Side-chain swaps in a minibinder against a YbhB/YbcL family protein

The target is a YbhB/YbcL family Raf kinase inhibitor-like protein from Actinomycetes.

Target sequence: MTYDPYALAFPAPAFTVTSKDFTDGGALPDSAYQPRNESPELSWGPLPEGTRSLVVTAFDADAPIPGGLWHWAVKDIPATLNGLAHGAGAGTALVNDLGSTGYAGVNPPPGTGTHRLFICVTALAVASLELPEGASRALLNITLIPHTLGRAIIIGTSTPR

Starting binder, the first baseline: HLTEAQENQLAIEDLNEVRKPLAYIVSLLLRAMKKELSPKGRKETIEKTEREIKKFRKRIRGLSEKGRQFFNQILDMIEGFIEEIKNQ

Predicted starting complex, target first:
Amino acid sequence: MTYDPYALAFPAPAFTVTSKDFTDGGALPDSAYQPRNESPELSWGPLPEGTRSLVVTAFDADAPIPGGLWHWAVKDIPATLNGLAHGAGAGTALVNDLGSTGYAGVNPPPGTGTHRLFICVTALAVASLELPEGASRALLNITLIPHTLGRAIIIGTSTPR
Amino acid sequence: HLTEAQENQLAIEDLNEVRKPLAYIVSLLLRAMKKELSPKGRKETIEKTEREIKKFRKRIRGLSEKGRQFFNQILDMIEGFIEEIKNQ
Repeated sequence: MTYDPYALAFPAPAFTVTSKDFTDGGALPDSAYQPRNESPELSWGPLPEGTRSLVVTAFDADAPIPGGLWHWAVKDIPATLNGLAHGAGAGTALVNDLGSTGYAGVNPPPGTGTHRLFICVTALAVASLELPEGASRALLNITLIPHTLGRAIIIGTSTPR
Repeated sequence: HLTEAQENQLAIEDLNEVRKPLAYIVSLLLRAMKKELSPKGRKETIEKTEREIKKFRKRIRGLSEKGRQFFNQILDMIEGFIEEIKNQ
């Protein structure tokens, strides 16, 4: 049985996200692994009408710990952007679960099989999302709900190296 | 007898109906969590949040079943954050 971390999420209208660096459901590039830690290129759209900003998150649903592992969280990405270049920053990067700011590369432990990295682009009706310093990923995701206009998901896989 | 897709669409429409009051409740929670807020200010913000949650639970009674279930669950989670703040 395949666990879907978005199965219980509040339903949102879908839009499209793709990557030049990997195909949906396909293997992440070496650049997206530790120690390179380069975020994949993303292209998205068309955005729902009224979108003022975006949030990008990356969540390893198959990490061998309860609650998974958040590799990336960025808020306040301008709605004028149709994507992020490979390794590029935009908006306000938040601290990831590995303790750094921005994107932290995948590094699945030996014997844990294939991990799915859920990269989610959330379109928001506000230009900036207010969060307290050090906000948990749970608080981020609760705060998104009233502002969410749409959601796009692309999945990249990683395997132990 | 609704399909899952039809239920999801009704819940999406429900969110559109209640975005502003839900956004307000979330903003009150975030204010109550601010480190620099005085004890008196925090207490007043928590009380306001609790009043707004009660009003919101009444407001959603007319929404779809899936919408009501989801919003009540989100409000329960928000109340959990509020209880944690009170214990600090």

All structures and binding effects here are computed, and confirming them would take experiments.

1. What does Arg19Ile + Leu22Trp + Leu30Arg + Phe71Tyr do to the binder? Its Arg19 hydrogen-bonds to the target backbone at Pro146 and Thr148. Leu22 touches target Pro146, Leu30 meets target Glu130, Pro132 and Leu139, and Phe71 rests on target Phe10. Result: a large predicted loss. No reliable bound structure emerges, so contacts cannot explain it.

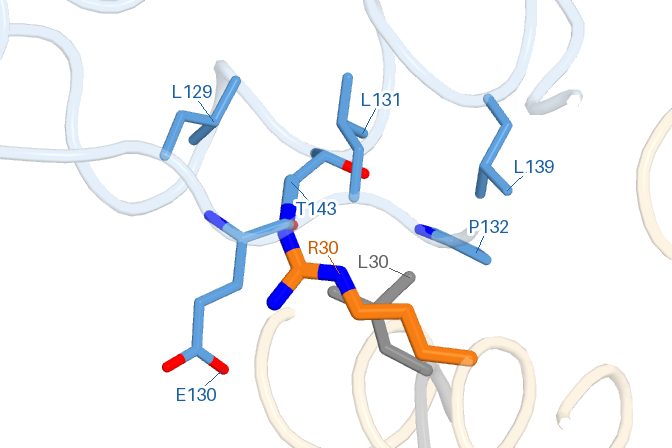
Leu30Arg, with the old side chain gray, the new one orange, and target residues including Glu130, Pro132 and Leu139 blue. Only one of the repeated predictions is pictured each time, with dashes for its possible hydrogen bonds; only those that persist from model to model count as bonds in the text.

2. How does Ile12Arg + Phe71Ser fare? Binder Ile12 lies along target Pro11, Ala12 and Pro13, while Phe71 meets target Phe10. Result: the predicted loss is large. Arg12 misses target Pro11, and Ser71 makes no lasting contact. Polar side chains probably suit this nonpolar stretch poorly.

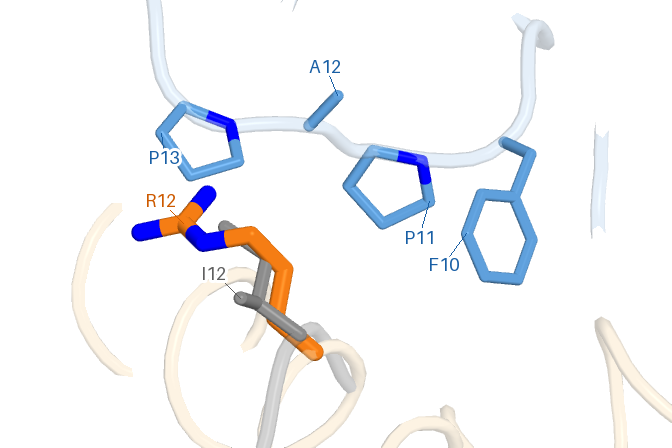
Ile12Arg beside target Phe10 through Pro13.

3. What follows from Ile12Val + Arg19His? Binder Ile12 covers target Pro11 through Pro13, and Arg19 bonds to the backbone of target Pro146 and Thr148. Result: a large predicted loss, with the binder's placement uncertain. Histidine may be too short to replace arginine's bonds, though valine also offers less packing surface than isoleucine.

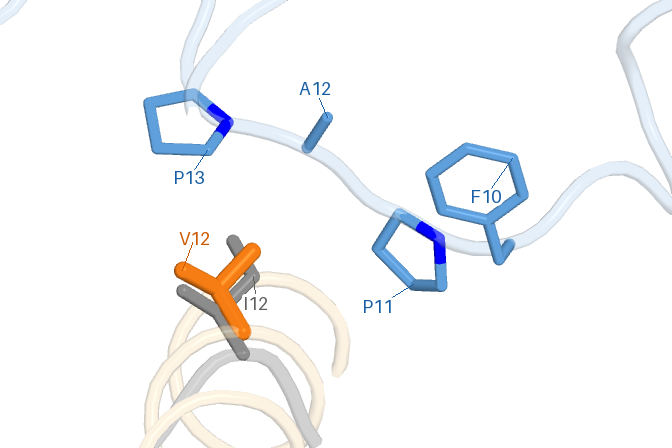
Ile12Val near target Pro11, Ala12 and Pro13.

4. What about Ala23Arg + Phe70Ala + Phe71Tyr + Ile74Thr? In the binder's first helix, Ala23 touches target Pro146. In its third, both phenylalanines meet target Phe10, and Phe70 and Ile74 touch target Ile145. Result: a predicted gain, and this candidate becomes the baseline. Arg23 adds packing and a hydrogen bond with target His147. Ala70 and Tyr71 still touch target Phe10, and Thr74 keeps target Ile145. Less bulk may let the third helix settle better, but no swap is tested alone.

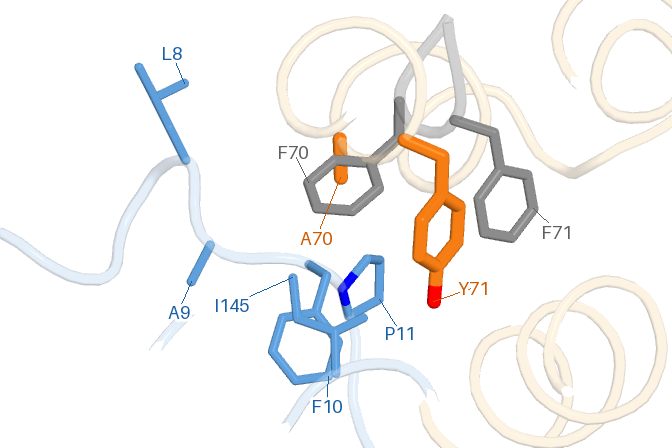
Phe70Ala + Phe71Tyr with target Phe10 and Ile145.

5. How does Leu22Ile + Leu30Val + Ala70Lys + Ile78Val compare? Binder Leu22 touches target Ile145 and Pro146, and Leu30 spans target Glu130, Pro132, Leu139 and Thr143. Ala70 meets target Phe10, and Ile78 target Ile142. Result: this candidate suffers a large predicted loss and yields no dependable complex. Shortened nonpolar side chains or a long, charged lysine beside the target's ring could be responsible.

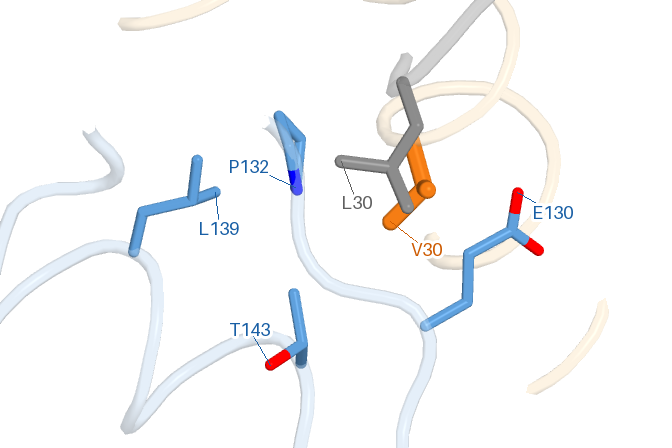
Leu30Val among target Glu130, Pro132, Leu139 and Thr143.

6. What happens with Lys34Arg + Thr49Leu? Neither Lys34, in a binder loop, nor Thr49, in the second helix, contacts the target consistently. Result: a predicted gain, so both swaps join the baseline. Arg34 forms a salt bridge with target Glu130, while Leu49 has no stable target partner. Arginine's longer reach and broad charged tip plausibly help, although leucine could also stabilize its helix.

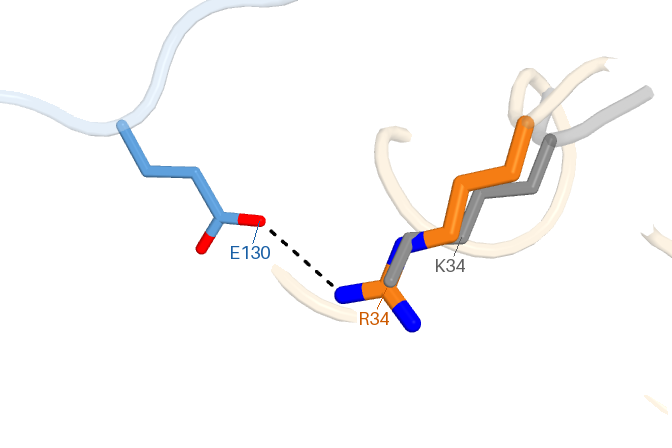
Lys34Arg and target Glu130.

7. What is the effect of Ile12Val + Arg19Tyr? Binder Ile12 rests on target Pro11 through Pro13, and Arg19 bonds to the target backbone at Pro146 and Thr148. Result: the pair brings a large predicted loss, without a trustworthy bound arrangement. Tyrosine probably cannot reproduce arginine's multiple hydrogen bonds, but Ile12Val, shared with candidate 3, is also a suspect.

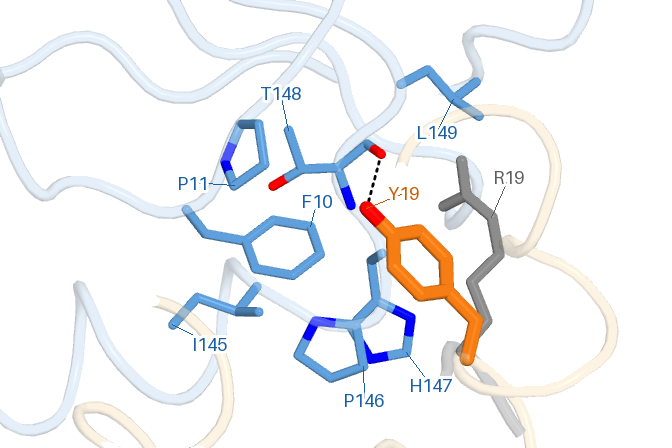
Arg19Tyr near target Pro146, His147 and Thr148.

8. Where does Leu30His + Met33Asn lead? Both original binder residues touch target Leu139, and Leu30 also reaches target Glu130, Pro132 and Thr143. Result: essentially no predicted change, and the baseline stays. His30 keeps target Pro132 and hydrogen-bonds to target Thr143, while Asn33 loses regular contact. The new bond may offset the lost packing.

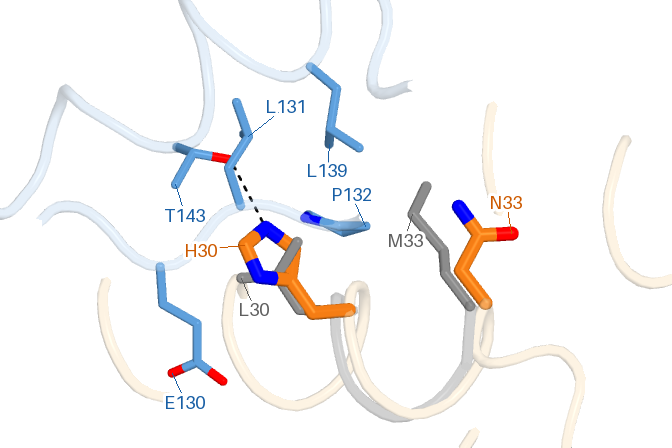
Leu30His + Met33Asn with target Pro132, Leu139 and Thr143.

9. What comes of Arg23Ala + Gln73Glu? Binder Arg23 lies against target Pro146 and His147, and Gln73 grazes target Leu8. Result: a predicted gain makes this the baseline. Ala23 keeps only target Pro146, and Glu73 remains peripheral. The contacts do not explain the gain, but Arg23 appears dispensable.

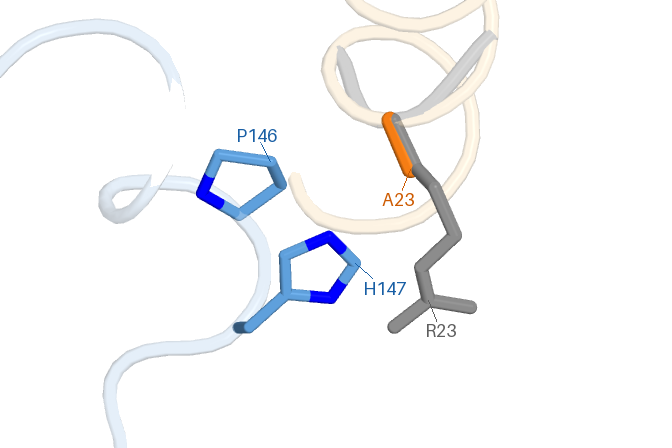
Arg23Ala beside target Pro146 and His147.

10. How does the binder respond to Gln6Glu + Ala70Leu? Its Gln6 has no regular target partner, and Ala70 touches target Phe10. Result: a large predicted loss. Leu70 keeps that contact, but binder Leu15 loses target Phe10 and Thr74 loses target Ile145. The extra bulk probably disturbs neighboring packing.

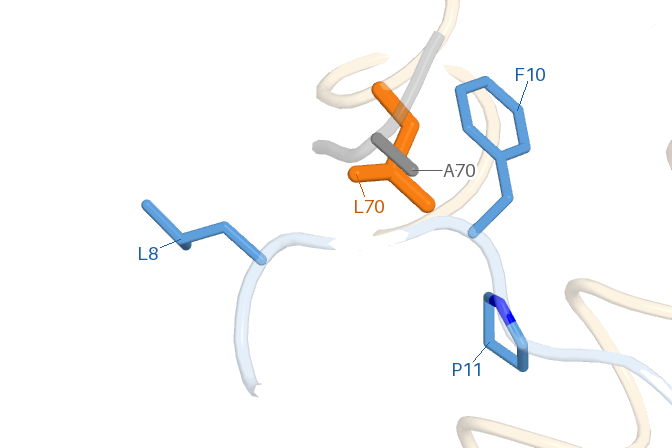
Ala70Leu with target Leu8, Phe10 and Pro11.

11. What does Arg19Thr + Ala23Gln + Ala70Ile + Tyr71Arg do? Binder Arg19 bonds to target Pro146 and Thr148, Ala23 touches that proline, and Ala70 and Tyr71 share target Phe10. Result: the swaps produce a large predicted loss. Gln23 bonds to the backbone of target Pro146, but Thr19 only brushes that residue. Ile70 adds target Pro11, while Arg71 and Thr74 lose their contacts. The additions apparently cannot repay disruption in both helices.

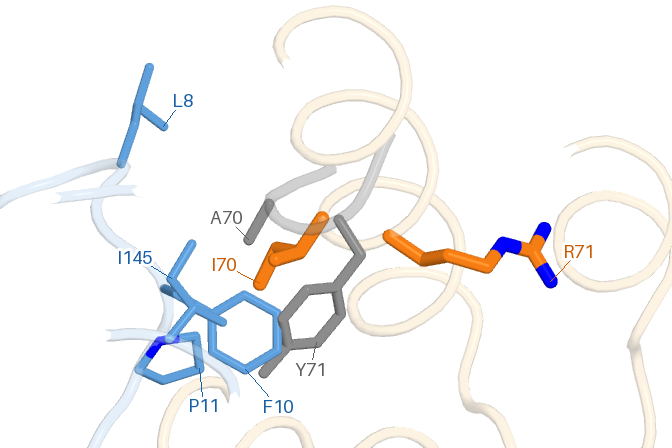
Ala70Ile + Tyr71Arg near target Phe10, Pro11 and Ile145.

12. What about Glu36Ser + Ala70Gln? Binder loop residue Glu36 makes no persistent target contact, and Ala70 sits against target Phe10. Result: a predicted loss. Gln70 hydrogen-bonds to the backbone of target Leu8, Ala9 and Phe10, yet binder Tyr71 loses target Phe10 and Leu30 loses target Pro132. The bonds may only partly compensate for crowding.

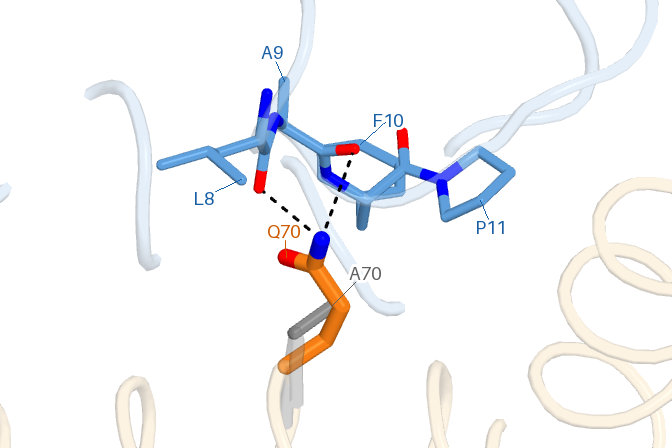
Ala70Gln alongside target Leu8 through Pro11.

13. How does Ala11Leu + Leu15Gly + Leu30Glu + Phe81Tyr perform? Binder Ala11 touches target Pro11, and Leu15 bridges target Phe10 and Thr148. Leu30 covers the patch including target Glu130, and Phe81 meets target Ala138, Leu139 and Ile142. Result: a large loss is predicted. Leu11 keeps its partner and Glu30 bonds to target Thr143, but Gly15 loses both contacts and Tyr81 retains only target Ile142. Binder Arg19 also loses its bond to target Thr148. Reduced packing, glycine's flexibility and repulsion between glutamates could all contribute.

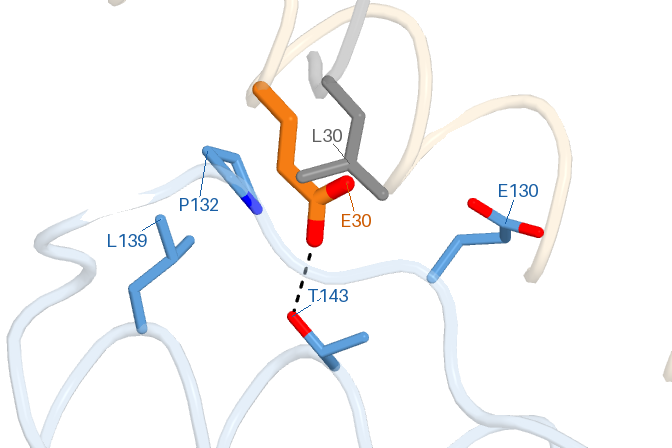
Leu30Glu among target Glu130, Pro132, Leu139 and Thr143.

14. What happens with Ala23Phe + Gln69Tyr? Binder Ala23 meets target Pro146, and Gln69 skims target Leu8. Result: the prediction is about level, so neither swap is kept. Phe23 adds target His147 and Tyr69 settles against target Leu8, but the binder's Arg34 salt bridge and some Ile12 packing disappear. These changes may cancel out.

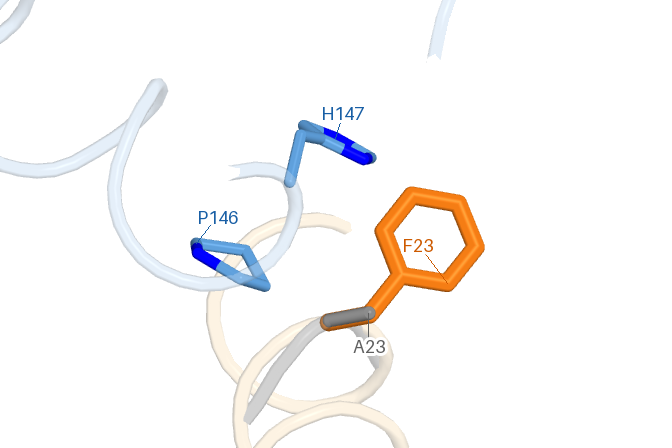
Ala23Phe with target Pro146 and His147.

15. How does Arg19Leu + Tyr71Arg compare? Binder Arg19 bonds to target Pro146 and Thr148, and Tyr71 leans on target Phe10. Result: a large predicted loss leaves the binding geometry unresolved. Leucine's side chain cannot donate hydrogen bonds and arginine lacks an aromatic ring, so both contacts probably suffer.

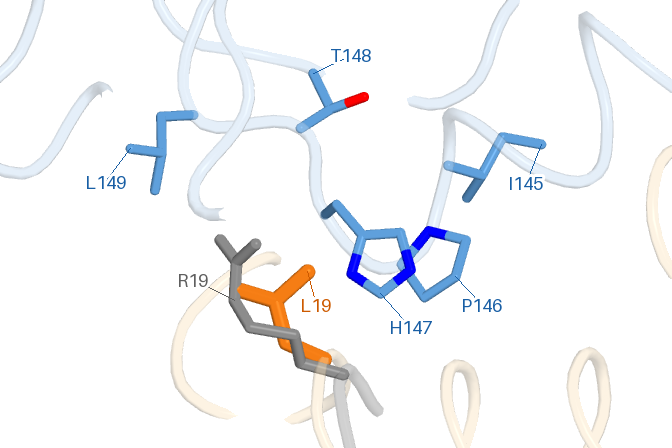
Arg19Leu beside target Ile145 through Leu149.

16. What follows from Glu36Asp + Ala70Tyr? Binder Glu36 lacks a consistent target partner, while Ala70 touches target Phe10. Result: the predicted loss is large. Tyr70 reaches target Leu8, Ala9, Phe10 and Ile145, but binder Tyr71 and Thr74 lose their packing and Arg34 its salt bridge. The big ring seems to make contacts at the expense of the wider fit.

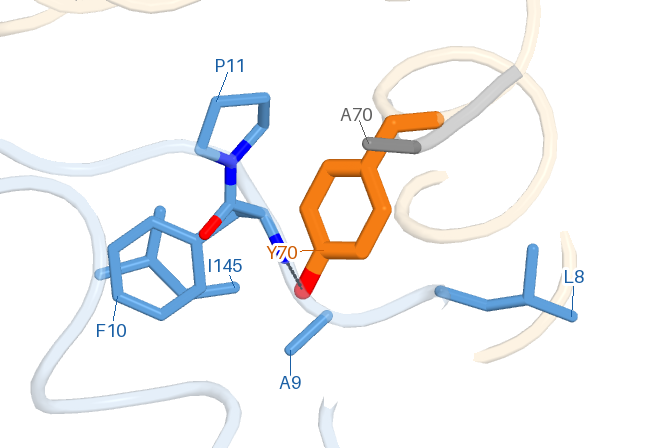
Ala70Tyr with target Leu8, Ala9, Phe10 and Ile145.

17. What does Ala11Ser + Val26Arg + Leu30Val + Arg34Lys bring? Binder Ala11 touches target Pro11, and Val26 target Thr143 and Pro146. Leu30 covers the patch around target Leu139, and Arg34 pairs with target Glu130. Result: a large predicted loss, with no reliable placement. Arginine may not fit valine's space, though the other swaps could matter too.

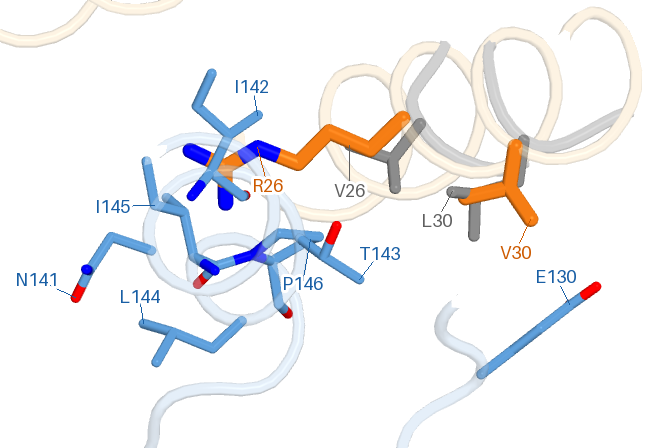
Val26Arg + Leu30Val, overlaid on the baseline's pose, near target Glu130, Thr143 and Pro146.

The best design is candidate 9, a large predicted gain over the start. It carries Lys34Arg + Thr49Leu + Phe70Ala + Phe71Tyr + Gln73Glu + Ile74Thr, with position 23 back to alanine, and its interface is modelled with confidence.

Final binder: HLTEAQENQLAIEDLNEVRKPLAYIVSLLLRAMRKELSPKGRKETIEKLEREIKKFRKRIRGLSEKGRQAYNETLDMIEGFIEEIKNQ

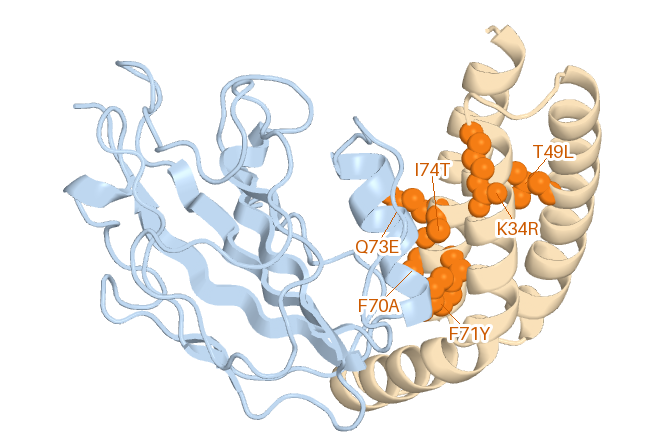
The final complex, with the target pale blue, the binder pale orange and side chains that differ from the start as orange spheres.

The predictions favor largely nonpolar coverage of two target regions. Binder Ala11, Ile12, Leu15, Ala70 and Tyr71 cover the target loop from Phe10 to Pro13. Binder Leu22, Ala23, Val26, Leu30, Met33, Thr74, Met77, Ile78 and Phe81 cover the target helix from Ala138 to Pro146. Two binder arginines complete the interface, with Arg19 bonding to the target backbone and Arg34 pairing with target Glu130.

The favored binder keeps position 70 small and 71 aromatic, while 23 accepts varied sizes and histidine at 30 is tolerated alongside asparagine at 33. It avoids replacing Arg19 or Ile12, since every candidate doing so shows a large predicted loss, although always with other swaps present. Above all, the predictions favor side chains that leave their neighbors' packing intact over those that simply add contacts.